The target was the bifunctional adenosylcobalamin biosynthesis protein from Pseudomonadota.

Target sequence: MTATLVLGGARSGKTGHALELARASGLTKFMIVTAPALDRSMASRIARHRAERENDTWTVFEEETDIARLLRRIARPDRVVVIDCLTLWLSNLFFQDRDLSHEAEQLAAALAEAEGQIVAISNEIGLGVSPPTQLGNDFRDAQGLINQRIARACTQVVFVAAGLPLKLK

Starting nanobody, numbered sequentially along the chain: QVQLVESGGGLVQAGGSLRLSCAASGFTVVDAISAWYRQAPGKEREWVAAIAMGGSPTKYADSVKGRFTISRDNAKNTVYLQMNSLKPEDTAVYYCYVLLDGDYWGQGTQVTVSA

A model of the two together, with the target as the first chain:
Amino acid sequence: MTATLVLGGARSGKTGHALELARASGLTKFMIVTAPALDRSMASRIARHRAERENDTWTVFEEETDIARLLRRIARPDRVVVIDCLTLWLSNLFFQDRDLSHEAEQLAAALAEAEGQIVAISNEIGLGVSPPTQLGNDFRDAQGLINQRIARACTQVVFVAAGLPLKLK
Amino acid sequence: QVQLVESGGGLVQAGGSLRLSCAASGFTVVDAISAWYRQAPGKEREWVAAIAMGGSPTKYADSVKGRFTISRDNAKNTVYLQMNSLKPEDTAVYYCYVLLDGDYWGQGTQVTVSA
Repeated sequence: MTATLVLGGARSGKTGHALELARASGLTKFMIVTAPALDRSMASRIARHRAERENDTWTVFEEETDIARLLRRIARPDRVVVIDCLTLWLSNLFFQDRDLSHEAEQLAAALAEAEGQIVAISNEIGLGVSPPTQLGNDFRDAQGLINQRIARACTQVVFVAAGLPLKLK
Repeated sequence: QVQLVESGGGLVQAGGSLRLSCAASGFTVVDAISAWYRQAPGKEREWVAAIAMGGSPTKYADSVKGRFTISRDNAKNTVYLQMNSLKPEDTAVYYCYVLLDGDYWGQGTQVTVSA
């Protein structure tokens, strides 16, 4: 039972690394796509297209907000579940004025309880300069706090920079 | 290189409408939180509307709620602000803003609402 948090900046290669971890597991592959309806079909197309090229089969679930409940339902010892991604998940919650601390705790508990393998993808945006807007600062702070709480619940944490993974935990 | 180019500003009578556009290049708008800000003469820049990375949900300042709509077109890589029922108080320079790997601003477009 392994939960891995894969962190990185935009275009770092973090998604590719997460998909490689899922493929290497040898397990039945599932994906939770957190993108809202406007972008949901693109994420599903990408997962299916990669599976076709690599003889991989993915089962894709679409869930914008209640990913902890979905994870509890679908995580099994013979499965790897990729969550793509926590940054979009946070954006969905943030704009709905959800209790982000509570949502982070619920996801962390689900990760600790999950069977099988879990790979969660998230942005690392806390290394840059502070934005001059309240919106930018609030979102950056929320992403940092979510990443910290989820990292504590995960068994492994990998930071991907320039396509190269660095194990943090 | 990230660039944001606003257009659609101008002079309009109270009760009228305008649609502002923010054409983005150097990144895709699905990777960013996008927002509109405005600055009236002698006032601080204030937030108007924001749209989440996935294109919804949206949020609005109380002063514009029900009158303004932020949206975007992913195929055109463009963010919009539809402004209806305009009031003289909406007179300002309107700025496009994105949060990506940092914060980026457009140059602004003037909106003037005459009584």

All structures and effects described here were computed, and none was confirmed by experiment.

## Mutant 1: position 103

The first mutation changed the binder's aspartate 103 to phenylalanine. In CDR3, Asp103 had rested against the target's loop residues Pro131 and Pro132. The change was computed to be unfavorable, and the starting design remained the running best. The mutant had no reliable placement on the target, so the cause was uncertain, though a bulky ring may have fitted poorly beside this loop.

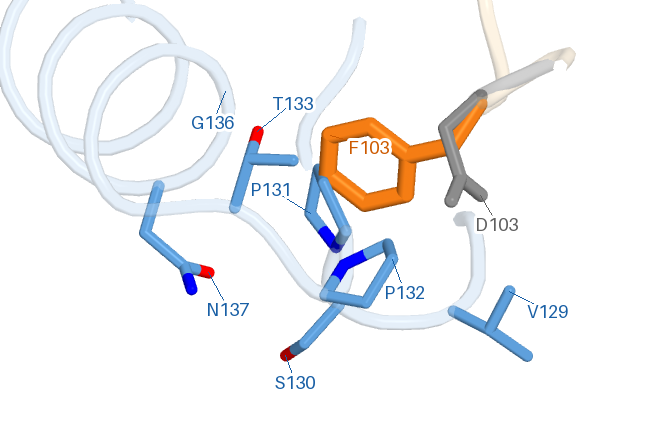
Aspartate 103 to phenylalanine, overlaid on the earlier pose near target Pro131, Pro132 and Thr133, with the old side chain gray, the new one orange and target residues blue. These views use one predicted model apiece and draw its polar contacts as dashes; the discussion ignores those that don't recur across predictions.

## Mutant 2: position 97

The binder's tyrosine 97, in CDR3, was changed to arginine. The tyrosine had both packed against and hydrogen-bonded to the target's Thr133. The modelled interaction got weaker, and the mutation was dropped. No dependable pose emerged. Arginine can donate hydrogen bonds, but its flexible, charged chain was probably a poor substitute for a rigid ring.

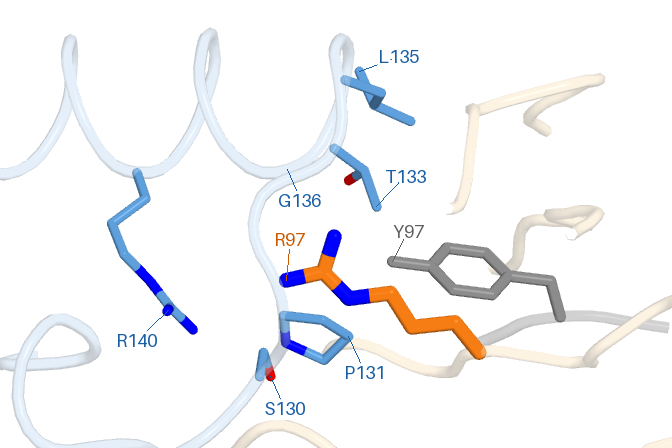
Tyrosine 97 to arginine, with target Pro131, Thr133, Leu135 and Arg140.

## Mutant 3: position 97

Changing the binder's tyrosine 97 to phenylalanine kept the ring that lay against target Thr133 and removed the hydroxyl. This was computed to be unfavorable relative to the starting design. Although the resulting pose was uncertain, so small a difference suggested that the hydrogen bond to Thr133 mattered in addition to the packing.

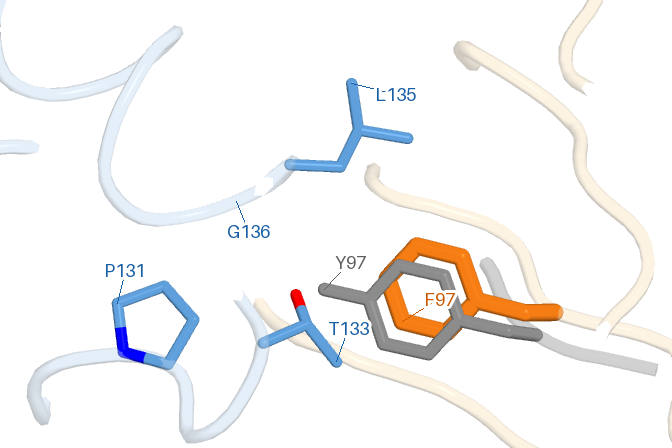
Tyrosine 97 to phenylalanine, with target Pro131, Thr133 and Leu135.

## Mutant 4: positions 50 and 56

This mutant combined alanine 50 to proline with serine 56 to glycine, both in the binder's CDR2. Ala50 had sat against the target's helical Phe95, while Ser56 had only grazed target Pro36 and Asn92. The modelled interaction became much weaker, and neither mutation was kept. The binder could not be placed with confidence. Proline restricts the backbone and glycine loosens it, so either might have disturbed CDR2.

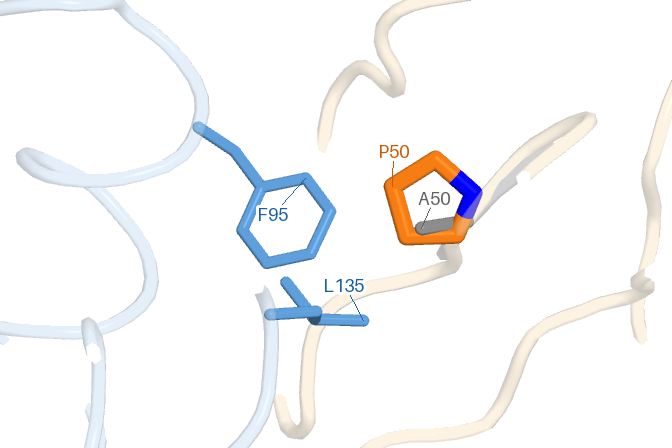
Alanine 50 to proline, overlaid on the earlier pose beside target Phe95 and Leu135.

## Mutant 5: positions 52 and 54

Also in CDR2, the binder's alanine 52 to isoleucine was paired with glycine 54 to valine. Ala52 had contacted target Phe95, and Gly54 had lightly brushed target Pro36, Leu38, Asp39 and Leu88. The pair was computed to be strongly unfavorable and was discarded. No trustworthy pose was obtained. Both mutations put branched side chains where very small residues had been, so crowding was plausible at either site.

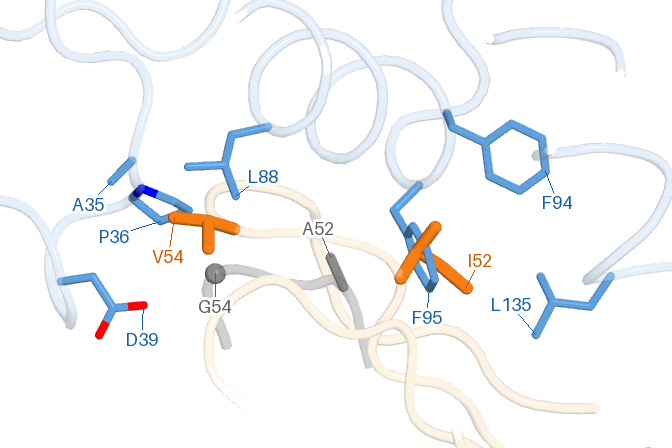
Alanine 52 to isoleucine and glycine 54 to valine, overlaid on the earlier pose near target Pro36, Asp39, Leu88 and Phe95.

## Mutant 6: positions 50 and 59

The binder received alanine 50 to leucine and lysine 59 to tyrosine. Both original CDR2 residues had touched target Phe95, and Lys59 had also formed a salt bridge with target Asp97. A much weaker modelled interaction followed, leaving the running best unchanged. With the pose unresolved, lost charge pairing and added bulk around Phe95 were both possible causes.

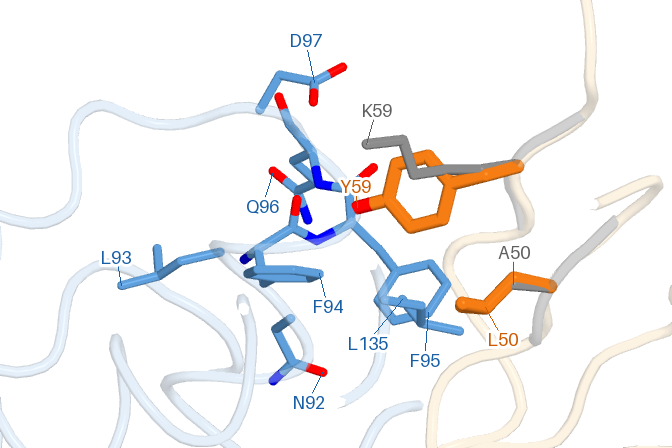
Lysine 59 to tyrosine and alanine 50 to leucine, overlaid on the earlier pose with target Phe95, Asp97 and Leu135.

## Mutant 7: positions 54 and 97

Glycine 54 to threonine was combined with tyrosine 97 to tryptophan in the binder. The glycine had made only marginal contact around target Pro36 and Leu88, whereas the tyrosine had lain against target Thr133 and hydrogen-bonded to it. The combination was computed to be highly unfavorable and was set aside. Its placement was unreliable. Tryptophan lacks the tyrosine hydroxyl and threonine may have strained CDR2, but their effects could not be separated.

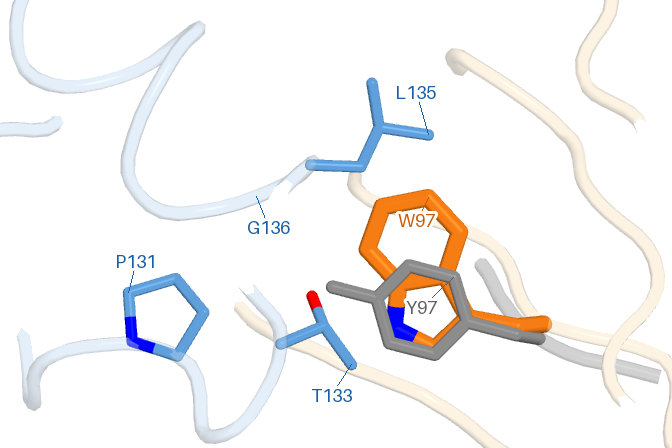
Tyrosine 97 to tryptophan, with target Pro131, Thr133 and Leu135.

## Mutant 8: positions 59 and 99

This mutant changed the binder's lysine 59 to arginine and leucine 99 to asparagine. Lys59 had met target Phe95 and Asp97, and Leu99 in CDR3 had covered the target's helical Gly136 and Phe139. The modelled interaction weakened, so neither was retained. No clear pose was found. Arginine preserved the charge but altered its geometry, while asparagine put a polar group against a nonpolar patch, and either could have been costly.

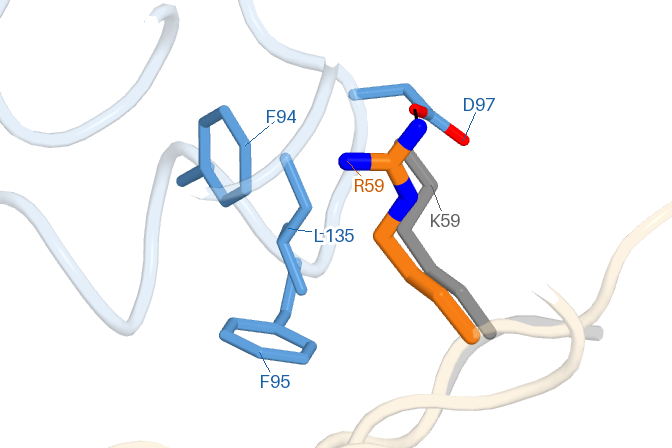
Lysine 59 to arginine, with target Phe94, Phe95 and Asp97.

## Mutant 9: position 52

The binder's alanine 52 to methionine was tested alone, replacing the methyl group that had touched target Phe95. It was computed to be strongly unfavorable and was not carried forward. The mutant lacked a reliable pose, but the size of the loss suggested too little room here for a long side chain, even a flexible, hydrophobic one.

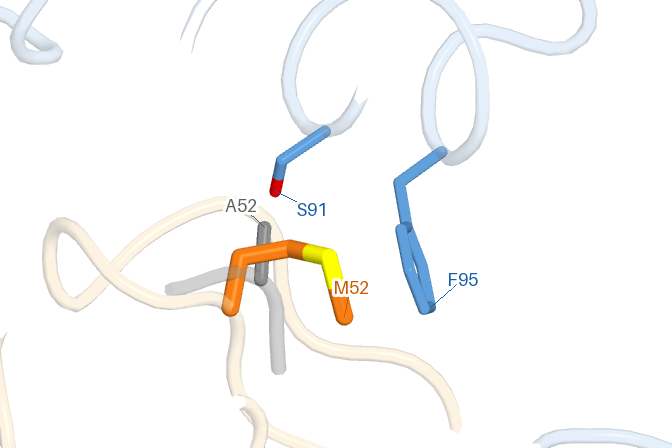
Alanine 52 to methionine, with target Ser91 and Phe95.

## Mutant 10: positions 52 and 59

Alanine 52 to tyrosine was combined with lysine 59 to glycine, altering binder residues that had both bordered target Phe95. The lysine had also paired with target Asp97. The modelled interaction got far weaker, and the starting design stayed in place. The pose was again uncertain. Tyrosine probably overfilled position 52, and glycine could not form the salt bridge, but the share of each was unknown.

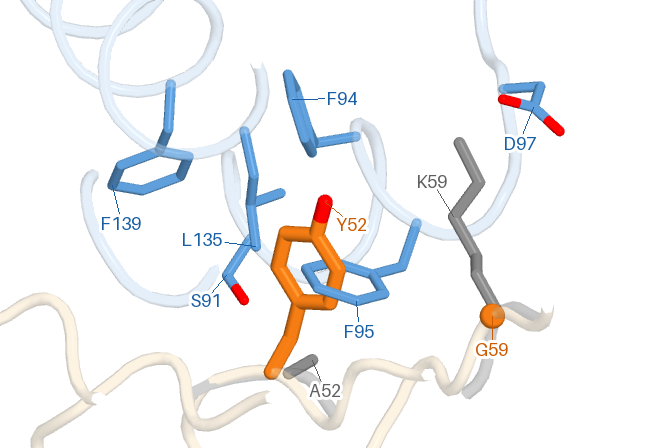
Alanine 52 to tyrosine and lysine 59 to glycine, overlaid on the earlier pose with target Ser91, Phe95 and Asp97.

## Mutant 11: positions 56 and 100

The binder's serine 56 to threonine was paired with leucine 100 to tyrosine. Ser56 had skimmed target Pro36 and Asn92, and Leu100 in CDR3 had made no consistent contact. The pair was computed to be favorable, and this mutant became the running best. Thr56 only brushed target Pro36 and Ala37, while Tyr100 packed against target Ala10 and hydrogen-bonded to target Arg11. Reaching this additional loop may have explained the gain, although neither mutation was tested alone.

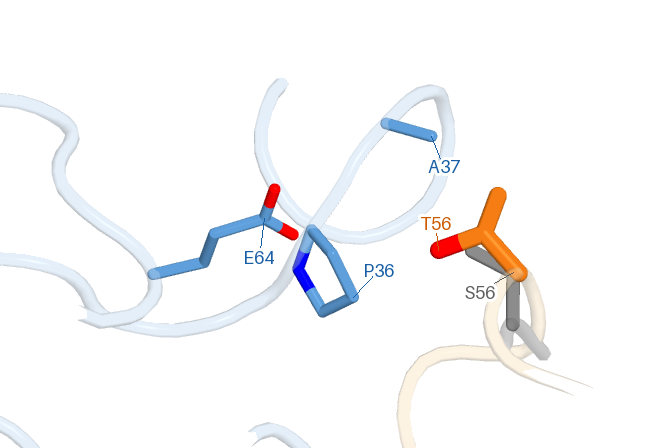
Serine 56 to threonine, with target Pro36, Ala37 and Glu64.

## Mutant 12: positions 51 and 59

On the new running best, isoleucine 51 to methionine was combined with lysine 59 to histidine. The binder's Ile51 had only just reached target Phe95, while Lys59 had lain against it and bridged to target Asp97. The modelled interaction became much weaker, and both mutations were dropped. No dependable placement emerged. Histidine, shorter and mostly neutral, was unlikely to preserve the salt bridge, though methionine may also have unsettled CDR2.

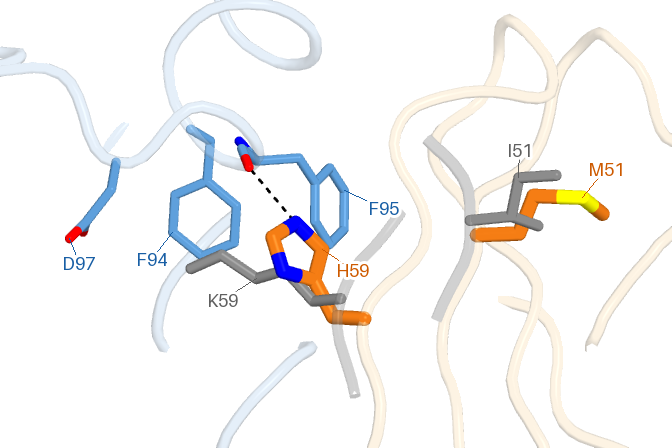
Lysine 59 to histidine and isoleucine 51 to methionine, with target Phe94, Phe95 and Asp97.

## Mutant 13: position 52

The binder's alanine 52, still in contact with target Phe95, was changed to proline. The modelled interaction got stronger, and the mutation joined Thr56 and Tyr100 in the running best. Pro52 touched Phe95 just as alanine had, so the contacts did not explain the gain. Unlike isoleucine, methionine or tyrosine, proline was probably compact enough to fit, and it may have stiffened the loop.

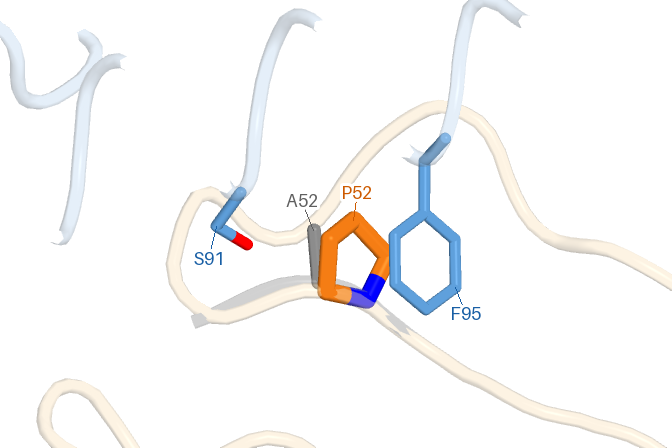
Alanine 52 to proline, with target Ser91 and Phe95.

## Mutant 14: position 97

The binder's tyrosine 97 to threonine replaced the residue that had packed against and hydrogen-bonded to target Thr133. This was computed to be highly unfavorable and was discarded. Thr97 made no persistent contact with the target, and the binder adopted a different pose. Threonine retained a hydroxyl, but its side chain was probably too short to deliver it to Thr133.

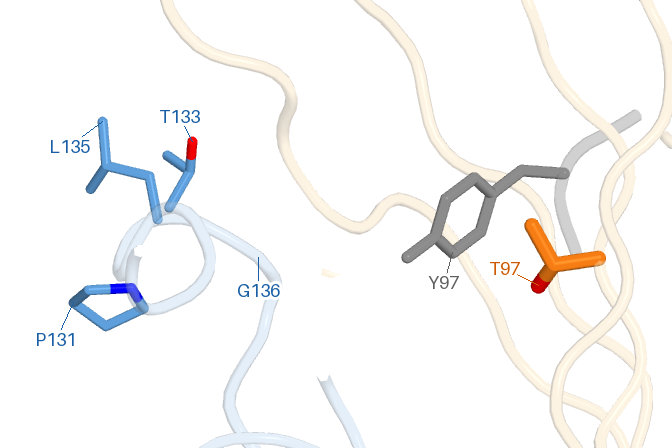
Tyrosine 97 to threonine, with target Pro131, Thr133 and Leu135.

## Mutant 15: positions 27 and 50

This mutant combined the binder's phenylalanine 27 to leucine with alanine 50 to leucine. Phe27, in CDR1, had grazed target Arg11, and Ala50 had abutted target Phe95. The modelled interaction was far weaker, and the running best stood.

Leu27 still grazed Arg11, and Leu50 reached target Leu135 as well as Phe95. Elsewhere, binder Met53 gained contact with target Phe139 but lost its backbone hydrogen bond to Ser91. Binder Lys59 and Asp103 gained hydrogen bonds to the target's Phe95 and Ser130, respectively, while binder Pro57 lost target Gln96 and Asp103 lost target Pro131. The larger residue at 50 may have shifted the interface, although an effect of Leu27 could not be excluded.

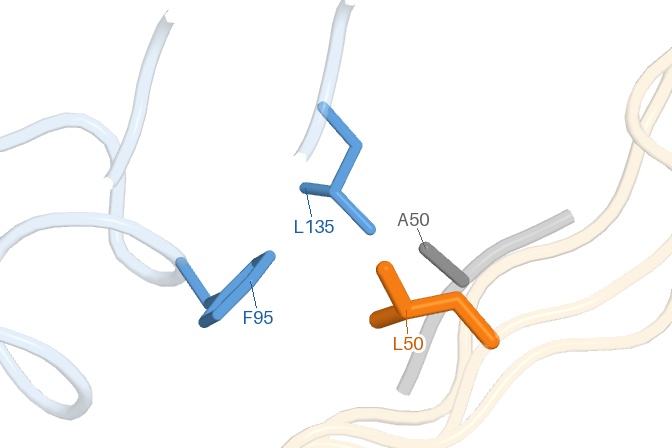
Alanine 50 to leucine, with target Phe95 and Leu135.

## Mutant 16: positions 52 and 57

In the binder's CDR2, proline 52 to alanine was combined with proline 57 to tyrosine. Pro52 had touched target Phe95, and Pro57 had touched Phe95 and Gln96. The combination was computed to be favorable and became the running best.

The restored Ala52 contacted target Ser91 and Phe95. Tyr57 spread across target Glu64, Thr65, Asn92, Phe95 and Gln96, and binder Thr56 now packed against and hydrogen-bonded to Glu64. This design differed from mutant 11 only by Tyr57, which pointed to that residue as the source of the gain. Its broad ring probably helped by spanning the target's helix and a neighboring loop.

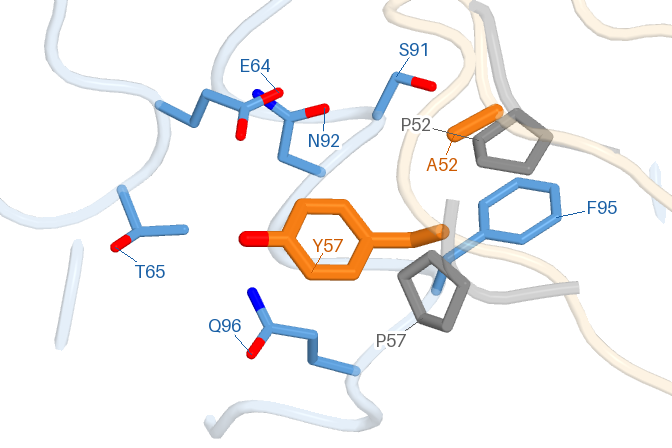
Proline 57 to tyrosine and proline 52 to alanine, with target Glu64, Thr65, Ser91, Asn92, Phe95 and Gln96.

## Mutant 17: position 97

The binder's tyrosine 97 was changed to glutamine, removing the ring and hydroxyl that had engaged target Thr133. The modelled interaction weakened sharply, and the mutation was dropped. Gln97 made only glancing contact with Thr133. A new hydrogen bond from binder Tyr57 to target Glu64 and new packing of binder Leu99 against target Pro131 did not compensate. A flexible amide apparently could not replace tyrosine's combined packing and hydrogen bonding.

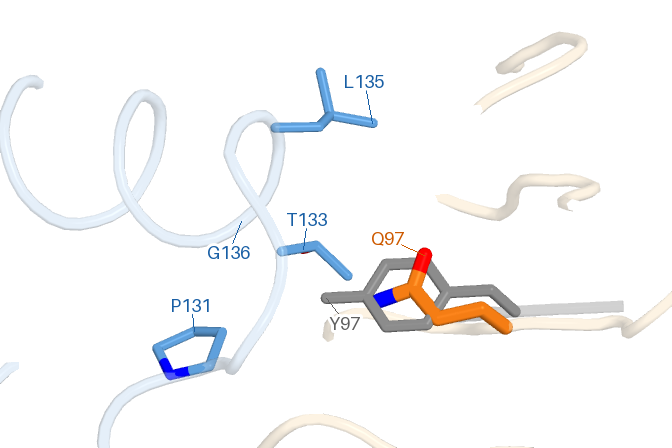
Tyrosine 97 to glutamine, with target Pro131, Thr133 and Leu135.

## Final design and target preferences

Mutant 16 was the best design overall, with a confidently predicted interface and a much stronger modelled interaction than the start. It carried serine 56 to threonine, proline 57 to tyrosine and leucine 100 to tyrosine.

Final sequence: QVQLVESGGGLVQAGGSLRLSCAASGFTVVDAISAWYRQAPGKEREWVAAIAMGGTYTKYADSVKGRFTISRDNAKNTVYLQMNSLKPEDTAVYYCYVLYDGDYWGQGTQVTVSA

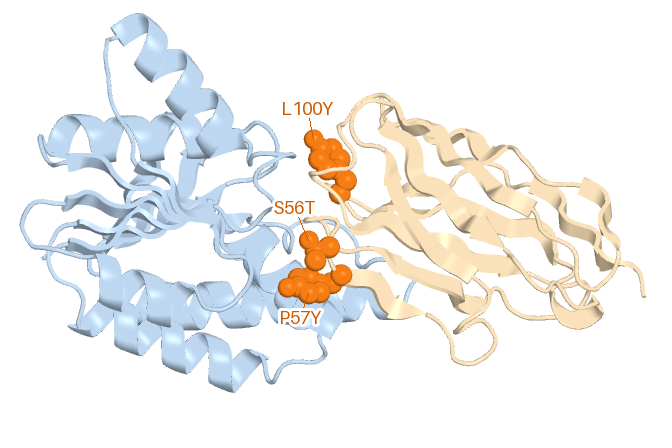
The whole final complex, with the target pale blue, the binder pale orange and side chains that differ from the start as orange spheres.

The predictions favored a close fit around target Phe95, which was surrounded by binder Ile33, Ala50, Ala52, Tyr57 and Lys59. Position 52 suited compact alanine or proline, whereas position 57 had room for a tyrosine reaching toward target Glu64 and Thr65, with Thr56 hydrogen-bonded to Glu64. Alanine at 50 and a lysine at 59 paired with target Asp97 were also preferred, although their replacements were only tested alongside other mutations. Binder Met53 lay along target Thr87, Leu88 and Ser91, and binder Asn74 hydrogen-bonded to target Asp39; neither was varied.

Around target Thr133, the predictions favored tyrosine at binder position 97, supplying both ring and hydroxyl, beside framework Tyr37 and Trp105. Hydrophobic Leu99 covered target Gly136 and Phe139, and Asp103 sat against target Pro131 and Pro132. Binder Tyr100 extended the interface to target Ala10, though its hydrogen bond to Arg11 was not retained in the final model.

The changes to avoid, on these predictions, were long or bulky side chains at binder position 52, replacement of Tyr97, and phenylalanine at 103. Weaker evidence from paired mutations argued against enlarging Ala50 or Gly54, replacing Lys59, or making position 99 polar.